# Nanobody variants against a clostridial barstar domain protein

The target is a barstar (barnase inhibitor) domain-containing protein from Clostridia.

Target sequence: MVLRCFSAPDEKVNLCFYPCSCGTGPGDHDTYCQESLCIYDTDYTKLLLSYLESEFPEFDVCWDNRIPAGTWNIIIQKIENDMSHIHFDDTVFDFYSRFISWIADALEQEDMIIVKGNQ

Starting nanobody, numbered sequentially along the chain: EVQLVESGGGLVQPGGSLRLSCAASGFKFSRSDMSWVRQAPGKGLEWVAVITAYRGTTDYVDSVKGRFTISRDNAKKSLYLQMNSLRAEDTAVYYCARPRYLGPDRRDVYNVVRGQGTLVTVSS

Predicted structure:
Amino acid sequence: MVLRCFSAPDEKVNLCFYPCSCGTGPGDHDTYCQESLCIYDTDYTKLLLSYLESEFPEFDVCWDNRIPAGTWNIIIQKIENDMSHIHFDDTVFDFYSRFISWIADALEQEDMIIVKGNQ
Amino acid sequence: EVQLVESGGGLVQPGGSLRLSCAASGFKFSRSDMSWVRQAPGKGLEWVAVITAYRGTTDYVDSVKGRFTISRDNAKKSLYLQMNSLRAEDTAVYYCARPRYLGPDRRDVYNVVRGQGTLVTVSS
Repeated sequence: MVLRCFSAPDEKVNLCFYPCSCGTGPGDHDTYCQESLCIYDTDYTKLLLSYLESEFPEFDVCWDNRIPAGTWNIIIQKIENDMSHIHFDDTVFDFYSRFISWIADALEQEDMIIVKGNQ
Repeated sequence: EVQLVESGGGLVQPGGSLRLSCAASGFKFSRSDMSWVRQAPGKGLEWVAVITAYRGTTDYVDSVKGRFTISRDNAKKSLYLQMNSLRAEDTAVYYCARPRYLGPDRRDVYNVVRGQGTLVTVSS
């Protein structure tokens, strides 16, 4: 599924977010039980990358970024703090509210969300 | 596990008032938009009202505007519906609902998590 703020309908470069039950030992593998969220380049570059890179310094749009629930909780808290202290345009505010709601819902059942691009 | 438990329904005369409550658990209530939906006997689900997570912005179906007030208390993880000037057509099972997040339409009645409901009967 897709969440948009500024991205045009013809954009192709995206990041997708995959809720995952993570393997913990040798021979373990990831399990994907939920639908992914996809966000296009204009939106993730403008709205999300600074938050992701702040709390996950190894973040790279070209890699599989395995971000655990604890790190997501800190990311969400930072976005919420900015929503309280910065006057965002209504469409940007709504984007962050829906993004946070999706992340929080996904983490009710999973301990990790893997972020990877289509590049 | 997400749980939504509605209460406060009952039998009331036309023109009367009721206050519905919903106790929420198993999710970050303060981060979620919340809504009320209802189902009249023999009919489909109807969206009634919504309140947003952060700004507390409200919206209502036209038939209840001016009569119903949605509110929330994030500290108590509770959602409320104050229903005044009740009419026979308000007779329904009322459900506390949590939208599943991603529709642009906050009035969705099917893409929601909802509780068991509480019956409101408006009868003379």

All structures here, and all judgments of stronger, weaker or unchanged binding, are computed rather than measured.

## CDR3 and the target's acidic side chains

The first mutant carries R98Y. In the starting design, our initial reference, binder Arg98 in CDR3 forms salt bridges with target Asp105 and Glu108. The mutant should bind less tightly than the reference. It has no reliable modelled pose, but a neutral tyrosine presumably cannot replace the attraction to two carboxylates.

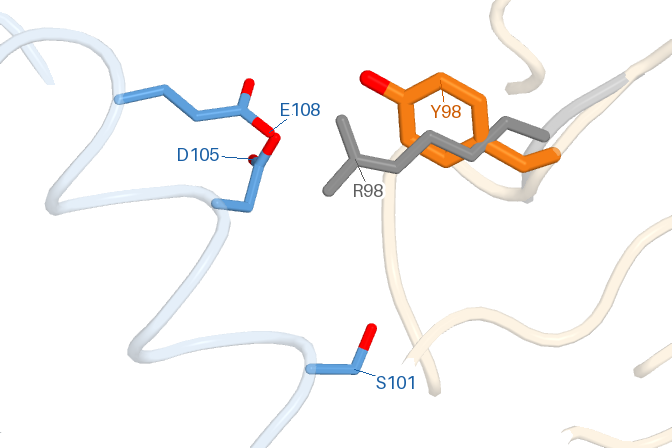
R98Y overlaid on the reference pose, with the old side chain gray, the new one orange, and target Ser101, Asp105 and Glu108 blue. Each close-up shows one of several predicted models, with close polar atoms joined by dashes; the text follows the consensus of the predictions, so the two can differ.

## The three loops along the target's helices

R31Y+Y101P changes CDR1's Arg31, which pairs with target Glu80 and rests against Ile100, and CDR3's Tyr101, which lies against target Ser101 and Trp102. Given both, the binder will likely bind about as before, so the reference stays. Tyr31 touches target Ile76, Ile100 and Ala104, hydrogen-bonds to Glu80 and makes a backbone hydrogen bond with Ser101. Pro101 keeps the tyrosine's partners and adds target Asp105, but binder Pro104 loses its backbone hydrogen bond to target Arg98. Gains and losses may cancel.

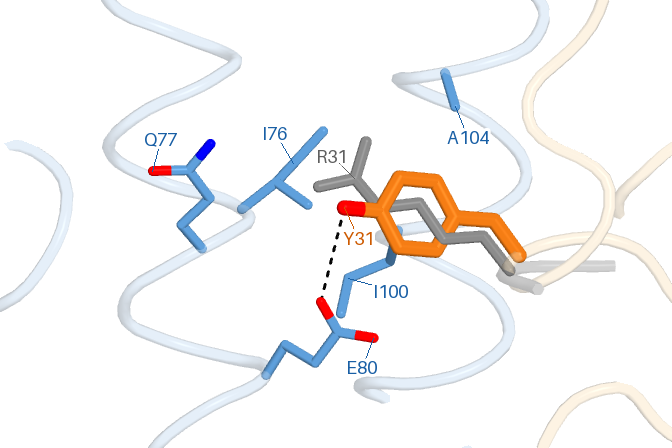
R31Y with target Ile76, Gln77, Glu80, Ile100 and Ala104.

Y54N+Y101K replaces Tyr101 along with CDR2's Tyr54, which hydrogen-bonds to target Glu80 and nestles against Met83, Phe93 and Ser97. With these mutations, the binder is predicted to bind worse. Its placement is uncertain. Asparagine probably covers too little of that partly nonpolar patch, though the lysine may also contribute.

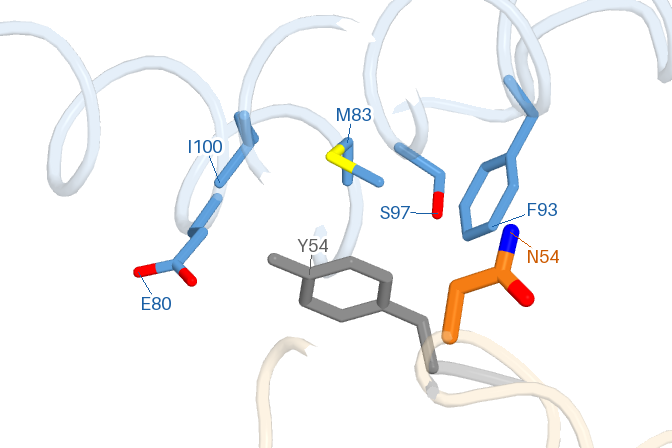
Y54N overlaid on the reference pose, with target Glu80, Met83, Phe93, Ser97 and Ile100.

Y101M+R106I alters Tyr101 and binder Arg106, which forms a salt bridge with target Asp94 while sitting near the like-charged target Arg98. The computed verdict is weaker binding. No dependable pose emerges. Losing the salt bridge may outweigh any relief from repulsion, but the methionine's effect cannot be separated out.

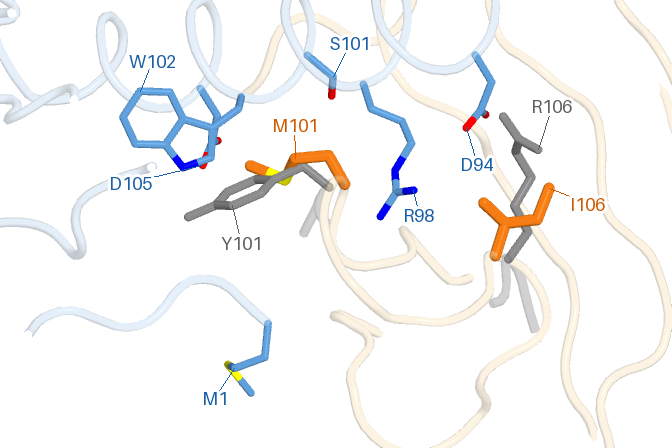
Y101M+R106I with target Met1, Asp94, Arg98, Ser101, Trp102 and Asp105.

R31Y+G103D again replaces the arginine facing target Glu80, together with binder Gly103, whose backbone hydrogen-bonds to target Arg98. Against the reference, the predicted hold is looser, and the new contacts are unresolved. Since Tyr31 is tolerated alongside Pro101, suspicion falls on Asp103, although Pro101 could have masked a cost of the tyrosine.

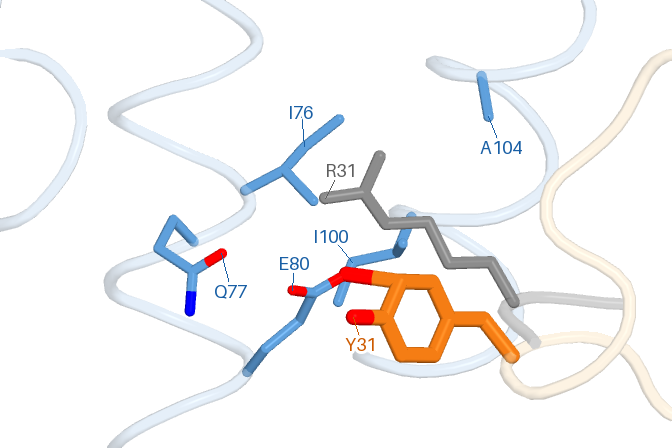
R31Y with target Ile76, Gln77, Glu80, Ile100 and Ala104.

## CDR1 and its neighbours on the target

D33T changes binder Asp33, which only grazes target Ser97. Carrying it, the binder is expected to be impaired in binding. No convincing pose is found, and so slight an original contact does not explain the loss.

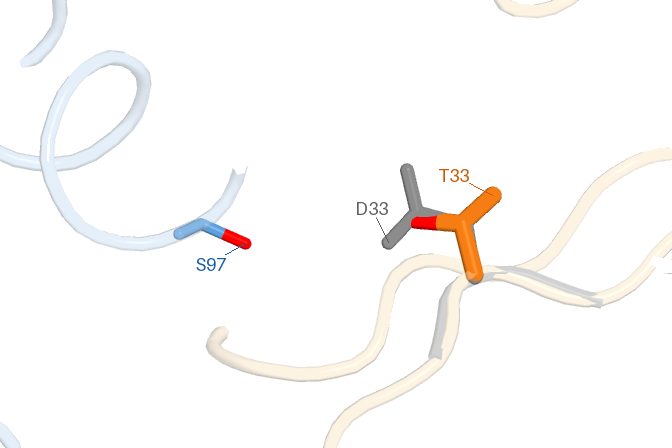
D33T overlaid on the reference pose, with target Ser97.

K28T shortens binder Lys28, which scarcely reaches target Glu108. This mutant should bind more tightly, and it becomes the reference. Thr28 makes a backbone hydrogen bond with Glu108, plausibly worth more than a flexible lysine that never settles into a salt bridge.

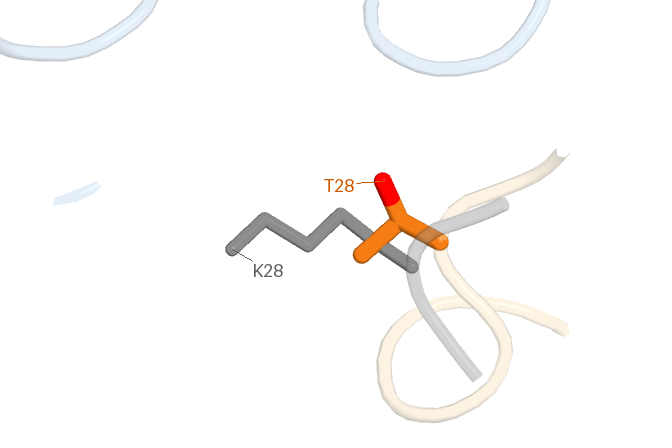
K28T, with no target residue close enough to be drawn.

R31K keeps the positive charge where binder Arg31 meets target Glu80 and Ile100. Given lysine, the binder will likely bind far worse. It cannot be placed reliably. Charge alone seems insufficient: arginine's flat guanidinium offers reach, packing surface and several hydrogen-bond donors that lysine does not reproduce.

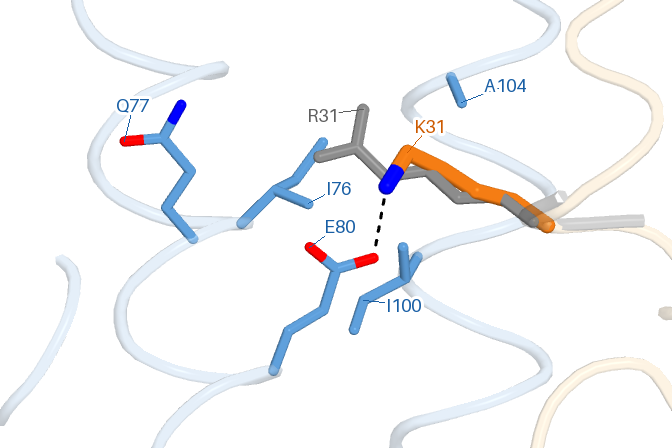
R31K with target Ile76, Gln77, Glu80, Ile100 and Ala104.

R31L puts a nonpolar side chain at the same position beside target Glu80 and Ile100. If it is made, binding is predicted to be much worse, again without a trustworthy pose. Leucine might suit Ile100, but unlike arginine or tyrosine it cannot hydrogen-bond to Glu80 through its side chain.

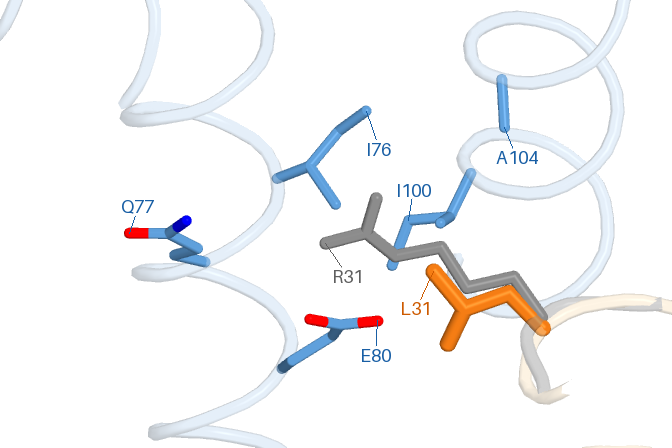
R31L overlaid on the reference pose, with target Ile76, Gln77, Glu80, Ile100 and Ala104.

## CDR3 and the rim of the interface

G26H+Y101P changes two binder residues with only glancing contacts in the current reference, Gly26 with target Glu108 and Tyr101 with target Arg98. The computed verdict is improved binding, and both mutations join K28T in the reference. His26 still only brushes Glu108, while Pro101 settles against target Ser101 and Asp105, and binder Arg100 gains a salt bridge with target Glu35. Proline may favorably restrict the loop, but neither mutation is tested alone.

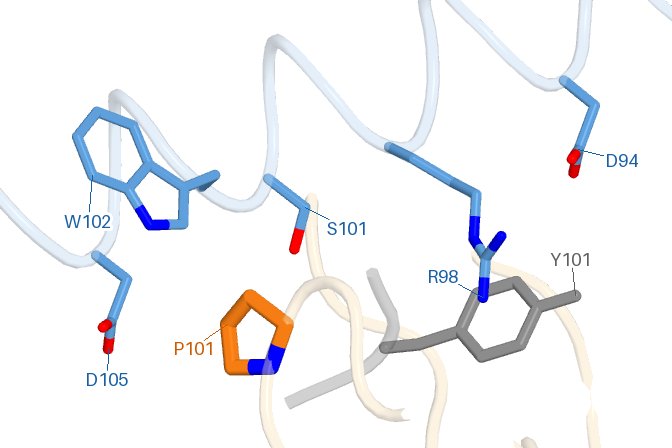
Y101P with target Asp94, Arg98, Ser101, Trp102 and Asp105.

G103N adds a side chain where binder Gly103 bonds through its backbone to target Arg98. The modelled hold is neither firmer nor looser, and the reference stays. Asn103 keeps that bond, suggesting glycine is not essential. However, binder Thr28 loses its bond to target Glu108, and binder Arg100 its bridge to Glu35.

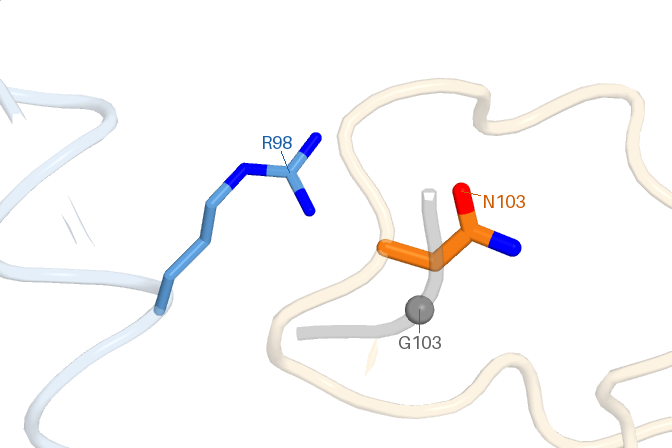
G103N with target Arg98.

V109P changes binder Val109, which has no lasting contact with the target. Carrying it, the binder is expected to be essentially unchanged in binding, so it is not kept. Pro109 makes no steady contact either. The bridge from binder Arg100 to target Glu35 disappears again, hinting that it contributes little.

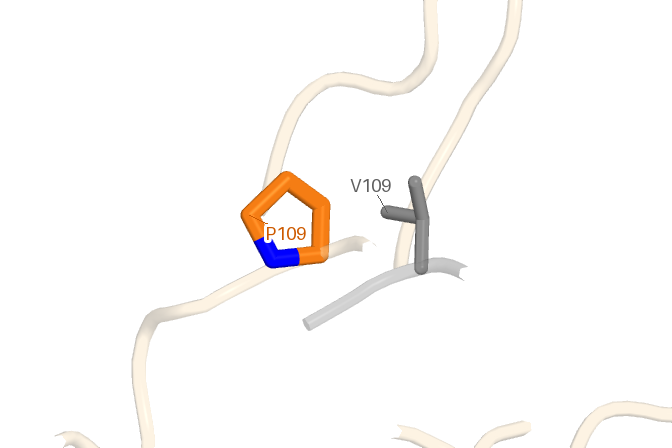
V109P, with no target residue close enough to be drawn.

## The helical face and the target's N-terminus

Y54R replaces the binder tyrosine lying against target Glu80, Met83, Phe93 and Ser97. This mutant should bind far less tightly than the reference. Its pose is unresolved. Although arginine could in principle pair with Glu80, its charge probably suits the methionine and phenylalanine poorly.

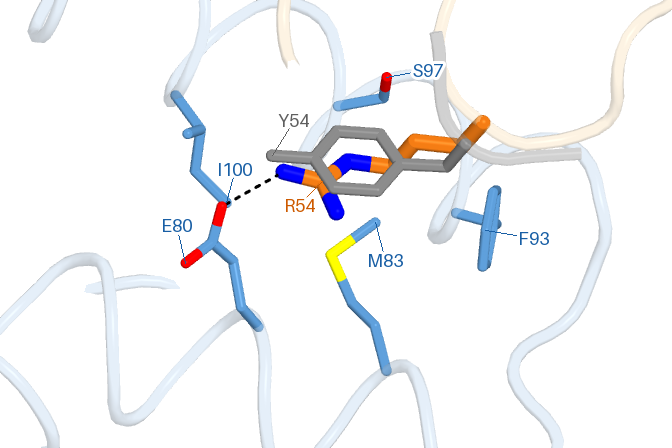
Y54R with target Glu80, Met83, Phe93, Ser97 and Ile100.

R31N+R100V removes two binder arginines. Arg31 contacts target Glu80 and Ile100 and now makes a backbone hydrogen bond with Ser101, while Arg100 touches target Met1 and pairs with Glu35. Given both mutations, the binder will likely bind much worse. No clear pose results. Asparagine may be too short to reach Glu80, though the valine's share is unknown.

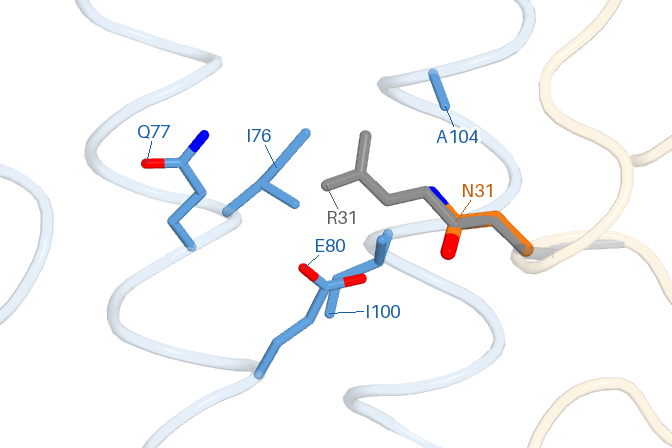
R31N overlaid on the reference pose, with target Ile76, Gln77, Glu80, Ile100 and Ala104.

R55E+L102W changes binder Arg55, which pairs with target Asp90 and leans on Phe93, and binder Leu102, which sits among target Met1, Leu3, Leu37, Arg98 and Trp102. With both made, binding is predicted to be far worse, and the contacts cannot be assigned. Glutamate may repel Asp90, the bulky tryptophan may crowd the leucine's site, or both.

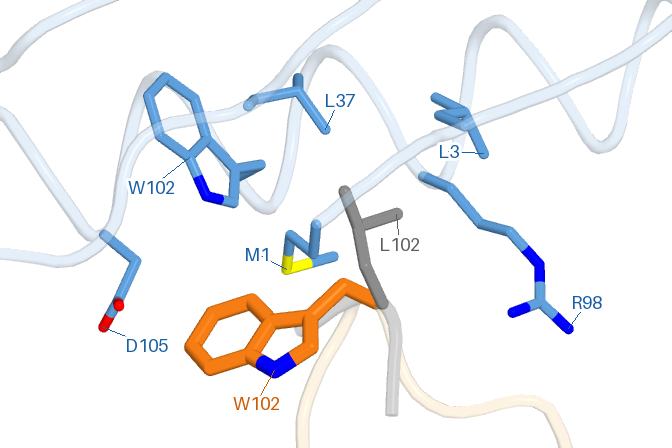
L102W with target Met1, Leu3, Leu37, Arg98, Trp102 and Asp105.

R100N replaces just the binder arginine that meets target Met1 and Glu35. The computed verdict is improved binding, making this the reference. Asn100 only skims target Arg98, while binder Arg98 gains a hydrogen bond to target Ser101. Binder Thr28 loses its backbone bond to target Glu108, and Leu102 its contact with target Arg98. This mixed exchange does not clearly explain the gain, but the Glu35 bridge again looks dispensable.

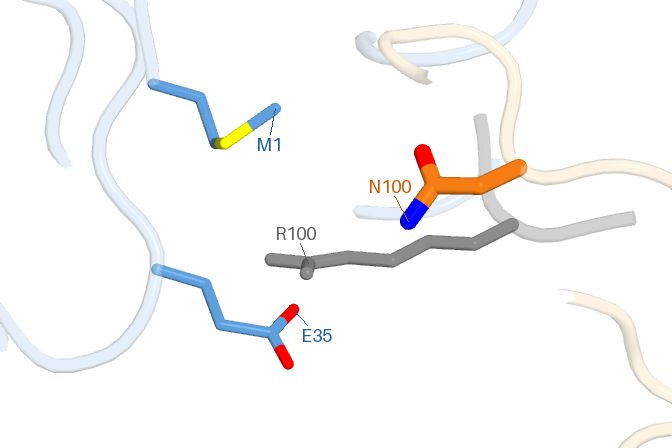
R100N with target Met1 and Glu35.

Y54M puts a flexible, nonpolar chain in place of the binder tyrosine that hydrogen-bonds to target Glu80 and touches Met83, Phe93 and Ser97. The predicted hold is far looser than the reference's. Met54 still lies against Glu80, Met83 and Phe93, but the hydrogen bond and the Ser97 contact are gone. Nonpolar packing alone appears insufficient here.

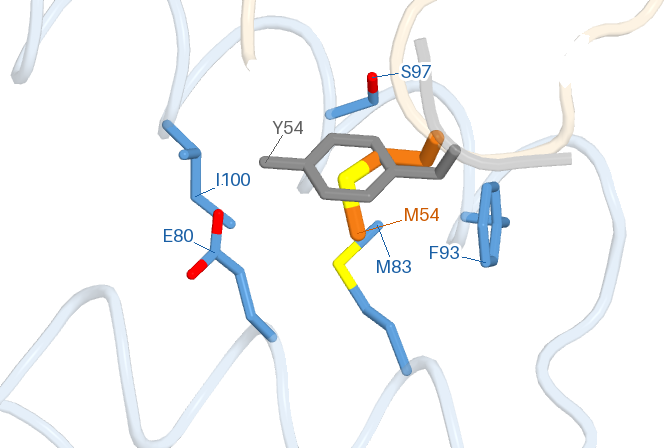
Y54M with target Glu80, Met83, Phe93, Ser97 and Ile100.

## The CDR3 backbone and target Arg98

G103N+V109P combines mutations at binder Gly103, backbone-bonded to target Arg98, and Val109, which has no steady partner. Carrying both, the binder is expected to be improved in binding, and both are kept. Asn103 retains the bond and Pro109 remains without steady contact, while binder Pro101 gains packing against target Trp102 and Pro104 a backbone hydrogen bond to target Arg98. Each mutation is neutral alone in the earlier reference, so the gain may reflect joint shaping of the loop, the presence of Asn100, or both.

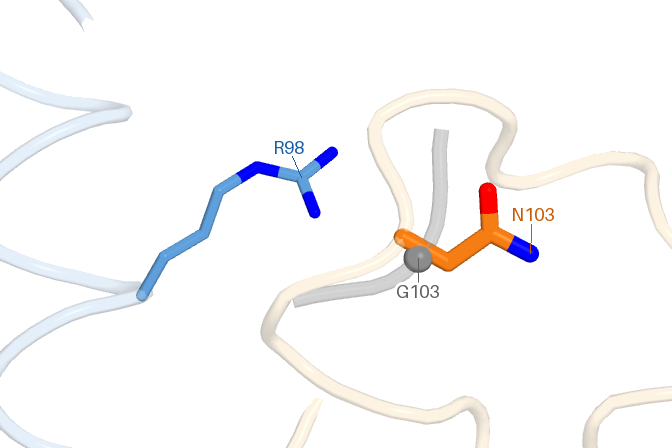
G103N with target Arg98.

## The interface as a whole

The best design carries G26H+K28T+R100N+Y101P+G103N+V109P. It is predicted to bind far better than the start, with a confidently modelled interface.

Its sequence: EVQLVESGGGLVQPGGSLRLSCAASHFTFSRSDMSWVRQAPGKGLEWVAVITAYRGTTDYVDSVKGRFTISRDNAKKSLYLQMNSLRAEDTAVYYCARPNPLNPDRRDPYNVVRGQGTLVTVSS

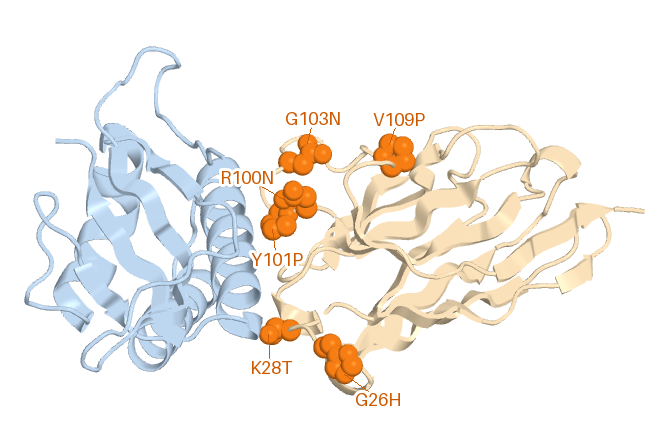
The final complex, with the target pale blue, the binder pale orange and side chains that differ from the start as orange spheres.

The predictions favor a binder that meets target Glu80 with two side chains able both to pack and to hydrogen-bond, Arg31 and Tyr54. Tyrosine is the only substitute tolerated at 31, and only alongside Pro101. They also favor keeping binder Arg98 opposite target Asp105. On the less direct evidence of double mutants, Arg55 and Arg106 belong opposite target Asp90 and Asp94, and Leu102 against target Met1, Leu37 and Trp102.

Around these anchors, the preferred binder has threonine at 28, asparagine at 100 and a proline-rich CDR3 whose backbone hydrogen-bonds to target Arg98 from positions 101, 103 and 104. The predictions argue against lysine or leucine at 31, giving up the tyrosine at 54, and threonine in place of Asp33. More tentatively, they disfavor acidic residues at 55 or 103 and extra bulk at 102.